Tuning a minibinder against a DUF86 domain-containing protein

The surface this binder covers on its target, a DUF86 domain-containing protein, is mostly helical: a patch of hydrophobic side chains with acidic residues in and around it and a loop along one edge. The binder has 66 residues and three helices. Every structure and outcome here is computed, and none has been measured.

Target sequence: MERDEAYIRHILDAITAIEKYTKDIPKEQFLDKRNQMMQDAVIRELEVIGEAVKRLSDTVKEKSADVPWRDIGDMRNILIHEYFGVDLEIVWETLQSDIPHLRKILSRVER

Starting binder: MESEEEAEERAERLLELAMERMREEGASEEAVEELRRRFDEYMASNPENGPFFFGFFLLFLLRKNA

This is the structural model for those sequences.
Amino acid sequence: MERDEAYIRHILDAITAIEKYTKDIPKEQFLDKRNQMMQDAVIRELEVIGEAVKRLSDTVKEKSADVPWRDIGDMRNILIHEYFGVDLEIVWETLQSDIPHLRKILSRVER
Amino acid sequence: MESEEEAEERAERLLELAMERMREEGASEEAVEELRRRFDEYMASNPENGPFFFGFFLLFLLRKNA
Repeated sequence: MERDEAYIRHILDAITAIEKYTKDIPKEQFLDKRNQMMQDAVIRELEVIGEAVKRLSDTVKEKSADVPWRDIGDMRNILIHEYFGVDLEIVWETLQSDIPHLRKILSRVER
Repeated sequence: MESEEEAEERAERLLELAMERMREEGASEEAVEELRRRFDEYMASNPENGPFFFGFFLLFLLRKNA
């Protein structure tokens, strides 16, 4: 439980960082190949999220069983090995929907 | 805040984008149709939250077929 709180905090902090990096950034700018530093920063935070999700206990995961915890956890391996082949448009859409929804669910679990 | 219907529409757009990407990378139509089948299974297995996490699912699935 206390270990889970630390992992949840890491996930929420990573989400906050992603939102900060992409605030005021239109989709076309995020996709622009000249913005690799921002793209890398976002992908690194997604890696942090995936790693932390892998470490969450089954107790937390059972509280929100509809969340695809395994797929989120495996995302880290995909991003490390497939980054240059990863479709940044799919990443962008993940930031618009999946990320805010994960924040909402984890904020409820943490209270 | 995105409604369930809006999330389903986004998931369908992401599916179509992923299918297009597979074709550009040389995937067969059989592989593309398998992605559609996996989408249907995923959505059926995750009725309440599935649409909201389809991006994560795609990132994982594309990796596993490489």

At the start, the binder's third helix lays Phe53, Phe56, Leu58 and Leu59 on the patch, while Arg10 and Arg21 on its first helix form salt bridges with target Glu93 and Asp87. Each candidate is made from the current lead, the best design so far.

The first candidate has alanine in place of Glu2, lysine in place of Phe53 and phenylalanine in place of Arg63. In terms of predicted binding, it is a long step backward from the starting design. No reliable pose emerges. Binder Glu2 normally hydrogen-bonds to target Ser97, and Phe53 sits among target Val67, Pro68, Ile72, Leu102 and Ile105. Putting a charge in that greasy site is the likeliest problem, though it is not tested alone.

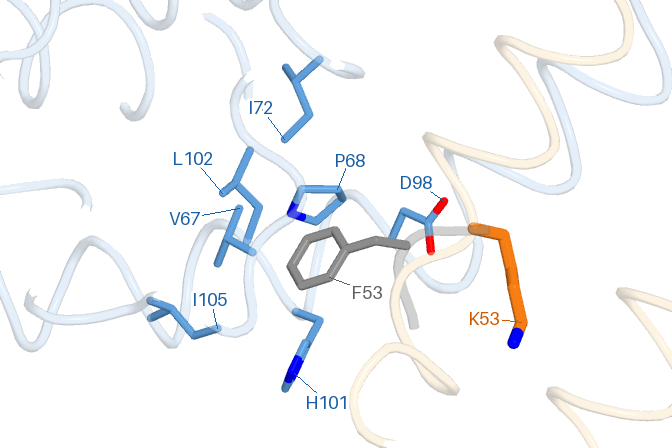
Lysine in place of Phe53 near target Val67, Pro68 and Ile72, with the old side chain gray, the new one orange and target residues blue. Here and below, any dashes link polar atoms that lie close in one sampled model; the text follows the consensus of the predictions, so the two can differ.

Next come histidine in place of Arg10, arginine in place of Phe53 and methionine in place of Arg63. After these mutations, the binder is expected to hold the target more loosely than the current lead does. Again it cannot be placed with confidence. Another positive charge at position 53 may be responsible, as may removing the arginine that pairs with target Glu93.

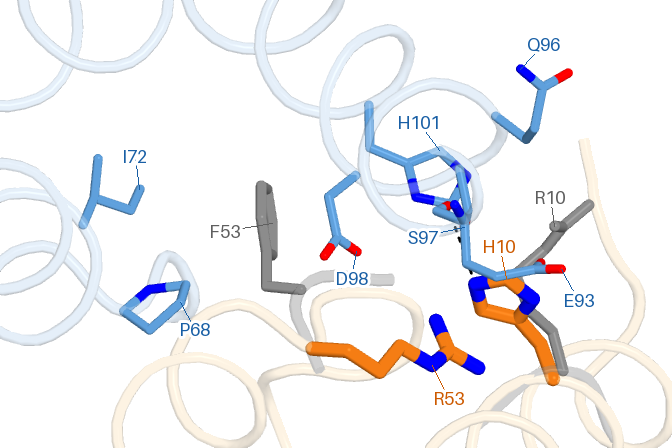
Arginine in place of Phe53 and histidine in place of Arg10, with target Pro68, Ile72, Glu93 and Ser97.

On the first helix, asparagine in place of Arg10 and methionine in place of Arg21 weaken predicted binding. The pose is uncertain, but neither neutral replacement can supply the original salt bridges to target Glu93 and Asp87, which suggests that this acidic flank favors positive partners.

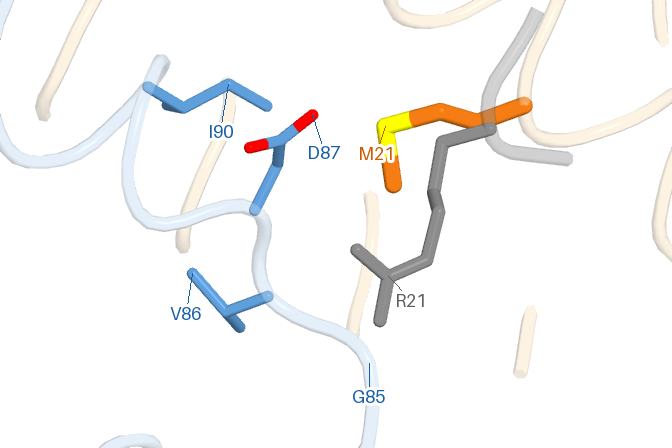
Methionine in place of Arg21, near target Asp87 and Ile90.

Now take histidine in place of Asn46, glutamate in place of Asn49 and leucine in place of Phe53, versus the current lead: the variant is predicted to bind tighter. In the loop before the third helix, Asn46 only grazes target Asp66, whereas His46 hydrogen-bonds to its backbone and rests on target Pro68. Binder Glu49 keeps the hydrogen bond to target His101 and adds a salt bridge to target Arg108. Leu53 reaches less of the patch than phenylalanine but stays against target Val67 and Pro68, and binder Arg10 switches from target Glu93 to Asp98. The new polar links plausibly explain the gain, and all three mutations carry forward.

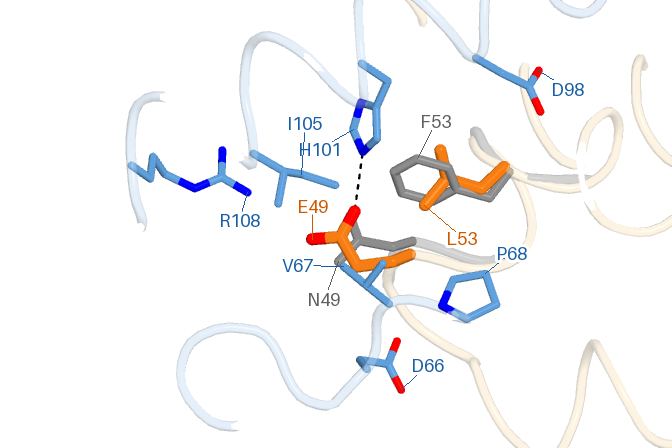
Leucine in place of Phe53 and glutamate in place of Asn49, with target Val67, Pro68, His101 and Arg108.

Relative to this new lead, a candidate with tyrosine in place of Phe60 and glutamine in place of Arg63 is predicted to bind better. Both sit late in the third helix. Phe60 contacts target Asp74, and Tyr60 extends that to Met75 and Ile78, a mixed surface that may suit a ring with a polar tip. Where Arg63 skims target Ile78, Gln63 lies against Ile78, Leu79, Glu82 and Val86 and hydrogen-bonds to the Leu79 backbone. Either could account for the gain, and both are kept.

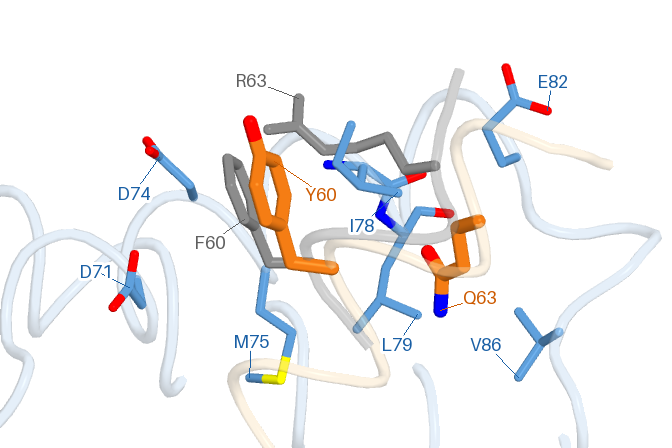
Glutamine in place of Arg63 and tyrosine in place of Phe60, with target Asp74, Met75, Ile78 and Leu79.

With methionine in place of His46 and leucine in place of Glu48, modelled binding is severely impaired. Both loop positions let go of the target around Asp66, the pose shifts, and binder Glu49 loses its hydrogen bond to target His101. Removing Glu48 does take a negative charge away from target Asp66, but any relief seems outweighed by unseating the loop.

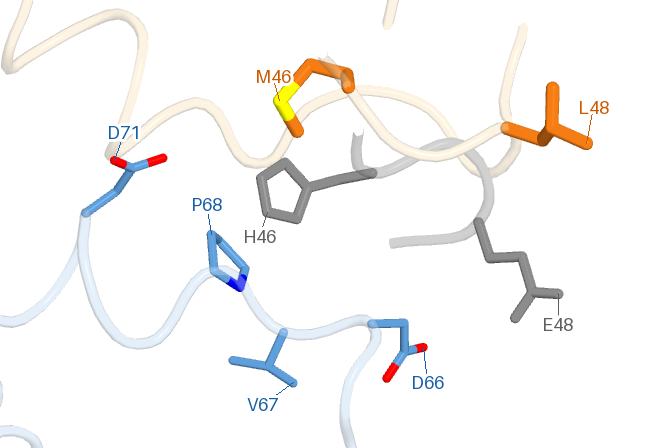
Methionine in place of His46 and leucine in place of Glu48, near target Asp66 and Pro68.

In terms of computed binding, lysine in place of Glu25 with leucine in place of Asn65 is an improvement over the current lead. Neither position, on the first and third helices respectively, touches the target consistently before or after, so contacts do not explain it. A less negative binder may suit this acidic surface, and leucine favors a helix more than asparagine does. Both mutations stay.

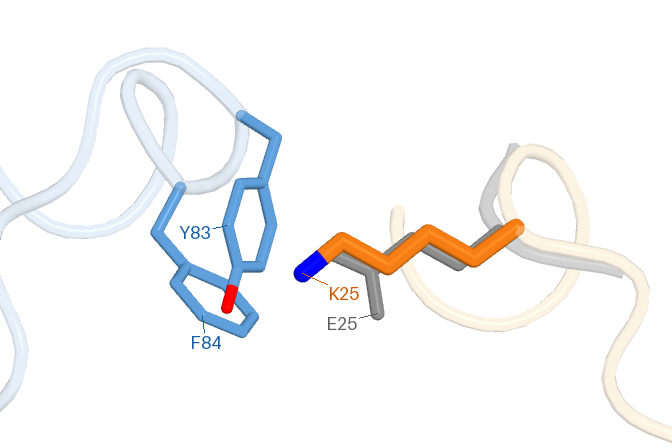
Lysine in place of Glu25, shown with target Tyr83 and Phe84.

After glycine goes in place of Glu49 and aspartate in place of Phe56, the binder is predicted to hold on far more loosely than the current lead. It finds no convincing pose. In the lead, Phe56 nestles among target Ile72, Met75, Ile99 and Leu102, next to Asp98, so an aspartate would face both burial and a like charge. Glycine also gives up the links to target His101 and Arg108. Either change could be costly.

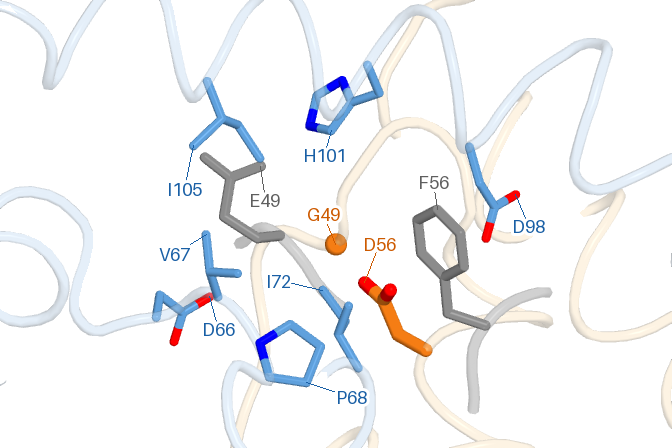
Aspartate in place of Phe56 and glycine in place of Glu49, laid onto the lead's pose near target Ile72, Asp98 and His101.

Where the loop meets the third helix, glycine in place of Pro47 and leucine in place of Glu49 greatly weaken predicted binding. Leu49 touches target Asp66 and Ile105 but cannot replace the glutamate's bonds to His101 and Arg108. Binder His46 and Glu48 also lose their hydrogen bonds to target Asp66. Position 47 makes only glancing contact either way, though glycine may loosen the loop.

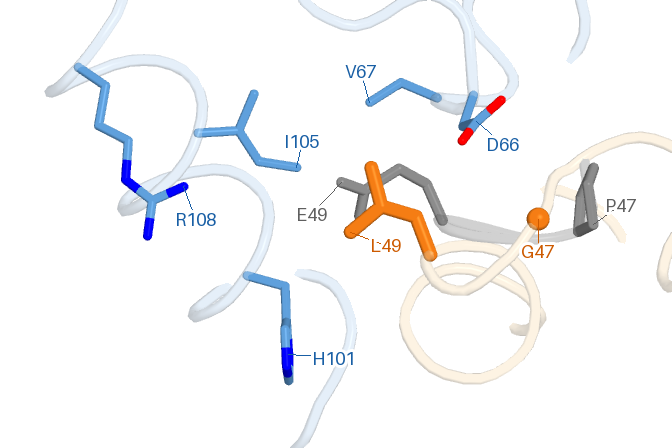
Leucine in place of Glu49 and glycine in place of Pro47, with target Asp66, His101, Ile105 and Arg108.

Set tryptophan in place of Phe52 and lysine in place of Phe54 against the current lead, and the variant is computed to bind much more weakly. Trp52 still leans on target His101, and Lys54 gains a hydrogen bond to target Ser97 and a salt bridge to Asp98. But binder Arg10 loses those very interactions, and Leu58 leaves target Ile90. The lysine may simply displace an existing partner, at the price of a hydrophobic ring.

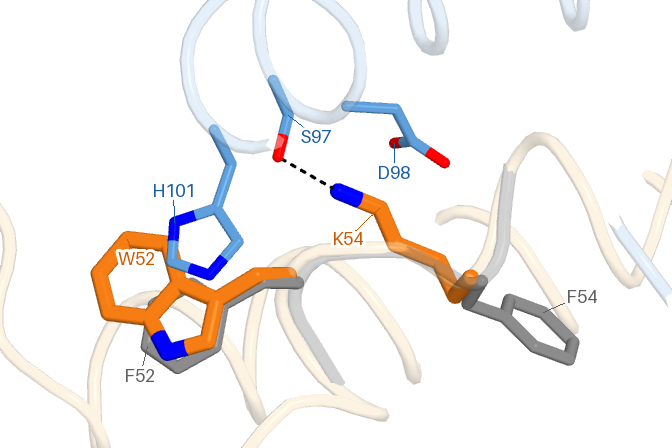
Tryptophan in place of Phe52 and lysine in place of Phe54, with target Ser97, Asp98 and His101.

Relative to the current lead, a candidate with histidine in place of both Phe54 and Leu59 is expected to bind far worse. Position 54 loses its backbone hydrogen bond to target Asp98, and binder Arg10 its salt bridge there. Leu59 fits against target Met75, Ile90, Val91 and Thr94, while His59 keeps only Ile90 of these and meets Leu79 and Val86 instead. A polar ring probably suits that hollow poorly.

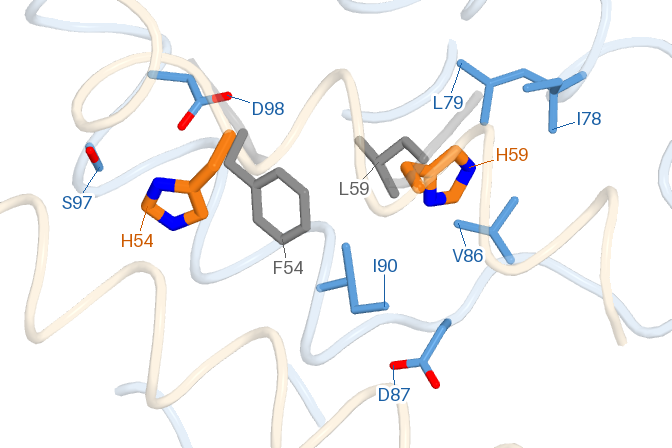
Histidine in place of Leu59 and Phe54, with target Leu79, Val86, Ile90 and Asp98.

With methionine in place of Leu17, histidine in place of Tyr42 and leucine in place of Phe52, one on each helix, predicted binding is badly impaired. They keep their respective target partners, Glu89, Pro68 and His101, and only the packing of binder Glu48 against target Asp66 disappears. The contacts do not account for so large a drop.

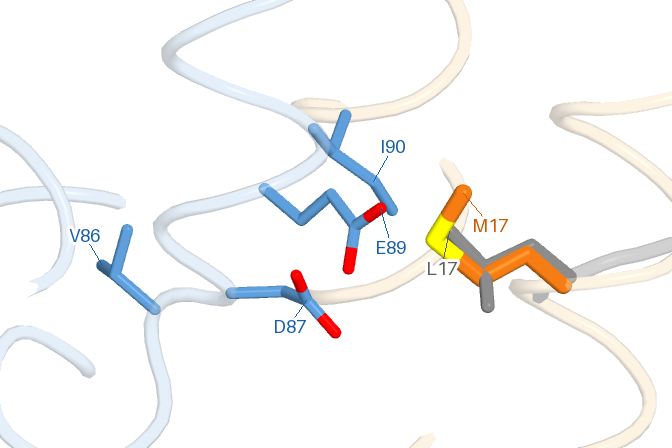
Methionine in place of Leu17, near target Glu89 and Ile90.

Another candidate carries arginine in place of Glu49, asparagine in place of Phe52 and methionine in place of the binder's terminal Ala66. For modelled binding, this is a large step backward. Arg49 loses the bonds to target His101 and Arg108, and the binder loop's hydrogen bonds to target Asp66 go too. Asn52 still touches target His101, and the terminus stays free. Reversing the charge opposite target Arg108 is the natural suspect, although it is not isolated.

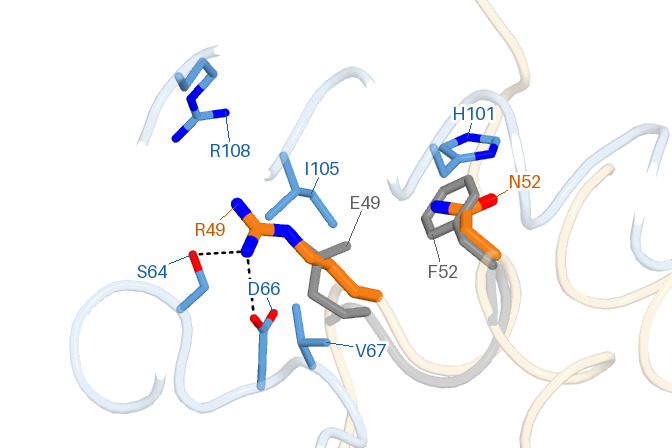
Arginine in place of Glu49 and asparagine in place of Phe52, with target Asp66, His101 and Arg108.

After lysine goes in place of Leu17 and asparagine in place of both Phe52 and Gln63, the predicted grip is looser than the current lead's. Lys17 gains a salt bridge to target Glu89, but binder Arg10 loses its own to Asp98. Gln63 by now only brushes target Ile78, and Asn63 does little more. Asn52 stays on target His101, though it presumably covers that ring less well than phenylalanine.

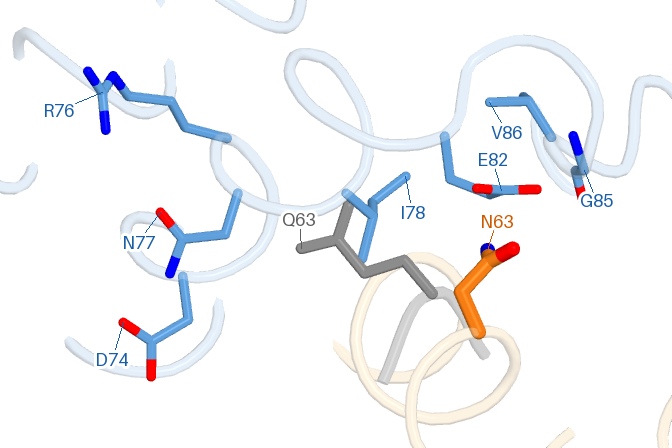
Asparagine in place of Gln63, near target Ile78 and Glu82.

Lysine in place of both Phe39 and Ser45 on the second helix, with leucine in place of Phe56 on the third, strengthens predicted binding. Position 39 stays off the target and position 45 still only grazes Asp66. Leu56 gives up target Ile99 and Leu102 but retains Ile72, Met75, Thr94 and the backbone hydrogen bond to Asp98, while binder Tyr60 gains contact with target Asp71. The smaller side chain may seat more easily, or the lysines may complement the target's acidity from a distance. All three are kept.

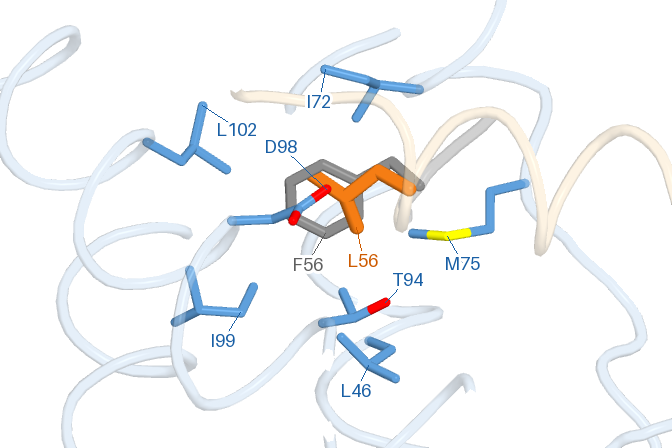
Leucine in place of Phe56, among target Ile72, Met75, Thr94 and Asp98.

Compare serine in place of His46, alanine in place of Pro47 and leucine in place of Glu49 with the current lead: the variant is predicted to bind far more weakly. There is no trustworthy pose to inspect. The mutations remove the side chains that engage target Asp66, Pro68, His101 and Arg108, consistent with this corner of the binder acting as an anchor.

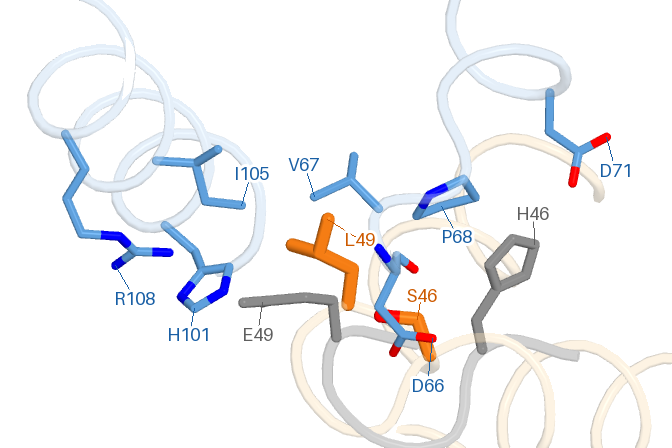
Leucine in place of Glu49 and serine in place of His46, laid onto the lead's pose near target Asp66, Pro68 and Arg108.

The best design is therefore the lead carrying Lys25, Lys39, Lys45, His46, Glu49, Leu53, Leu56, Tyr60, Gln63 and Leu65. It is predicted to bind far better than the start, with a confidently modelled interface.

Final binder: MESEEEAEERAERLLELAMERMREKGASEEAVEELRRRKDEYMAKHPEEGPFLFGLFLLYLLQKLA

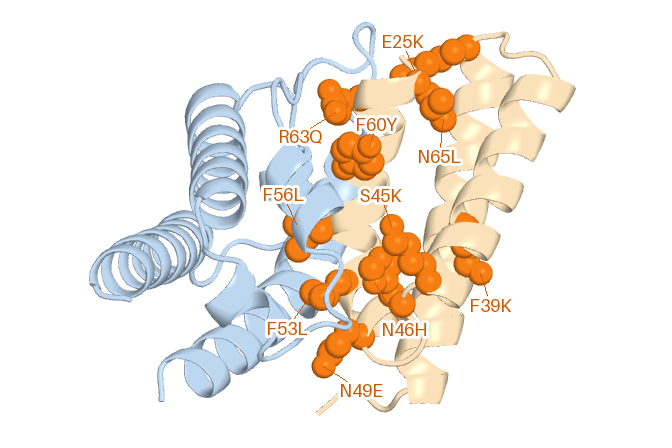
The final complex, with the target pale blue, the binder pale orange and side chains that differ from the start as orange spheres.

The predictions favor a hydrophobic face on the binder's third helix: leucines at 53, 56, 58 and 59 covering target Val67, Pro68, Ile72, Met75, Ile90 and Val91, flanked by Phe52 on target His101 and Tyr60 near Asp74. Beside it they favor a polar anchor, with binder His46 and Glu48 hydrogen-bonded to target Asp66 and Glu49 reaching target His101 and Arg108. Along the acidic flank they favor arginines at binder positions 10 and 21, the first paired with target Asp98 and the second with Asp87 and Glu89. Extra positive charge outside the interface also accompanies predicted gains.

The changes to avoid, on these predictions, are charged or polar residues at binder positions 53, 56 and 59, replacing Phe52 or Phe54, losing the acid at 49, and making the preceding loop greasy. A new salt bridge is no assurance of progress when an existing one is lost. Because every candidate combines mutations, these preferences are inferred from patterns across candidates, and none is established for a single residue alone.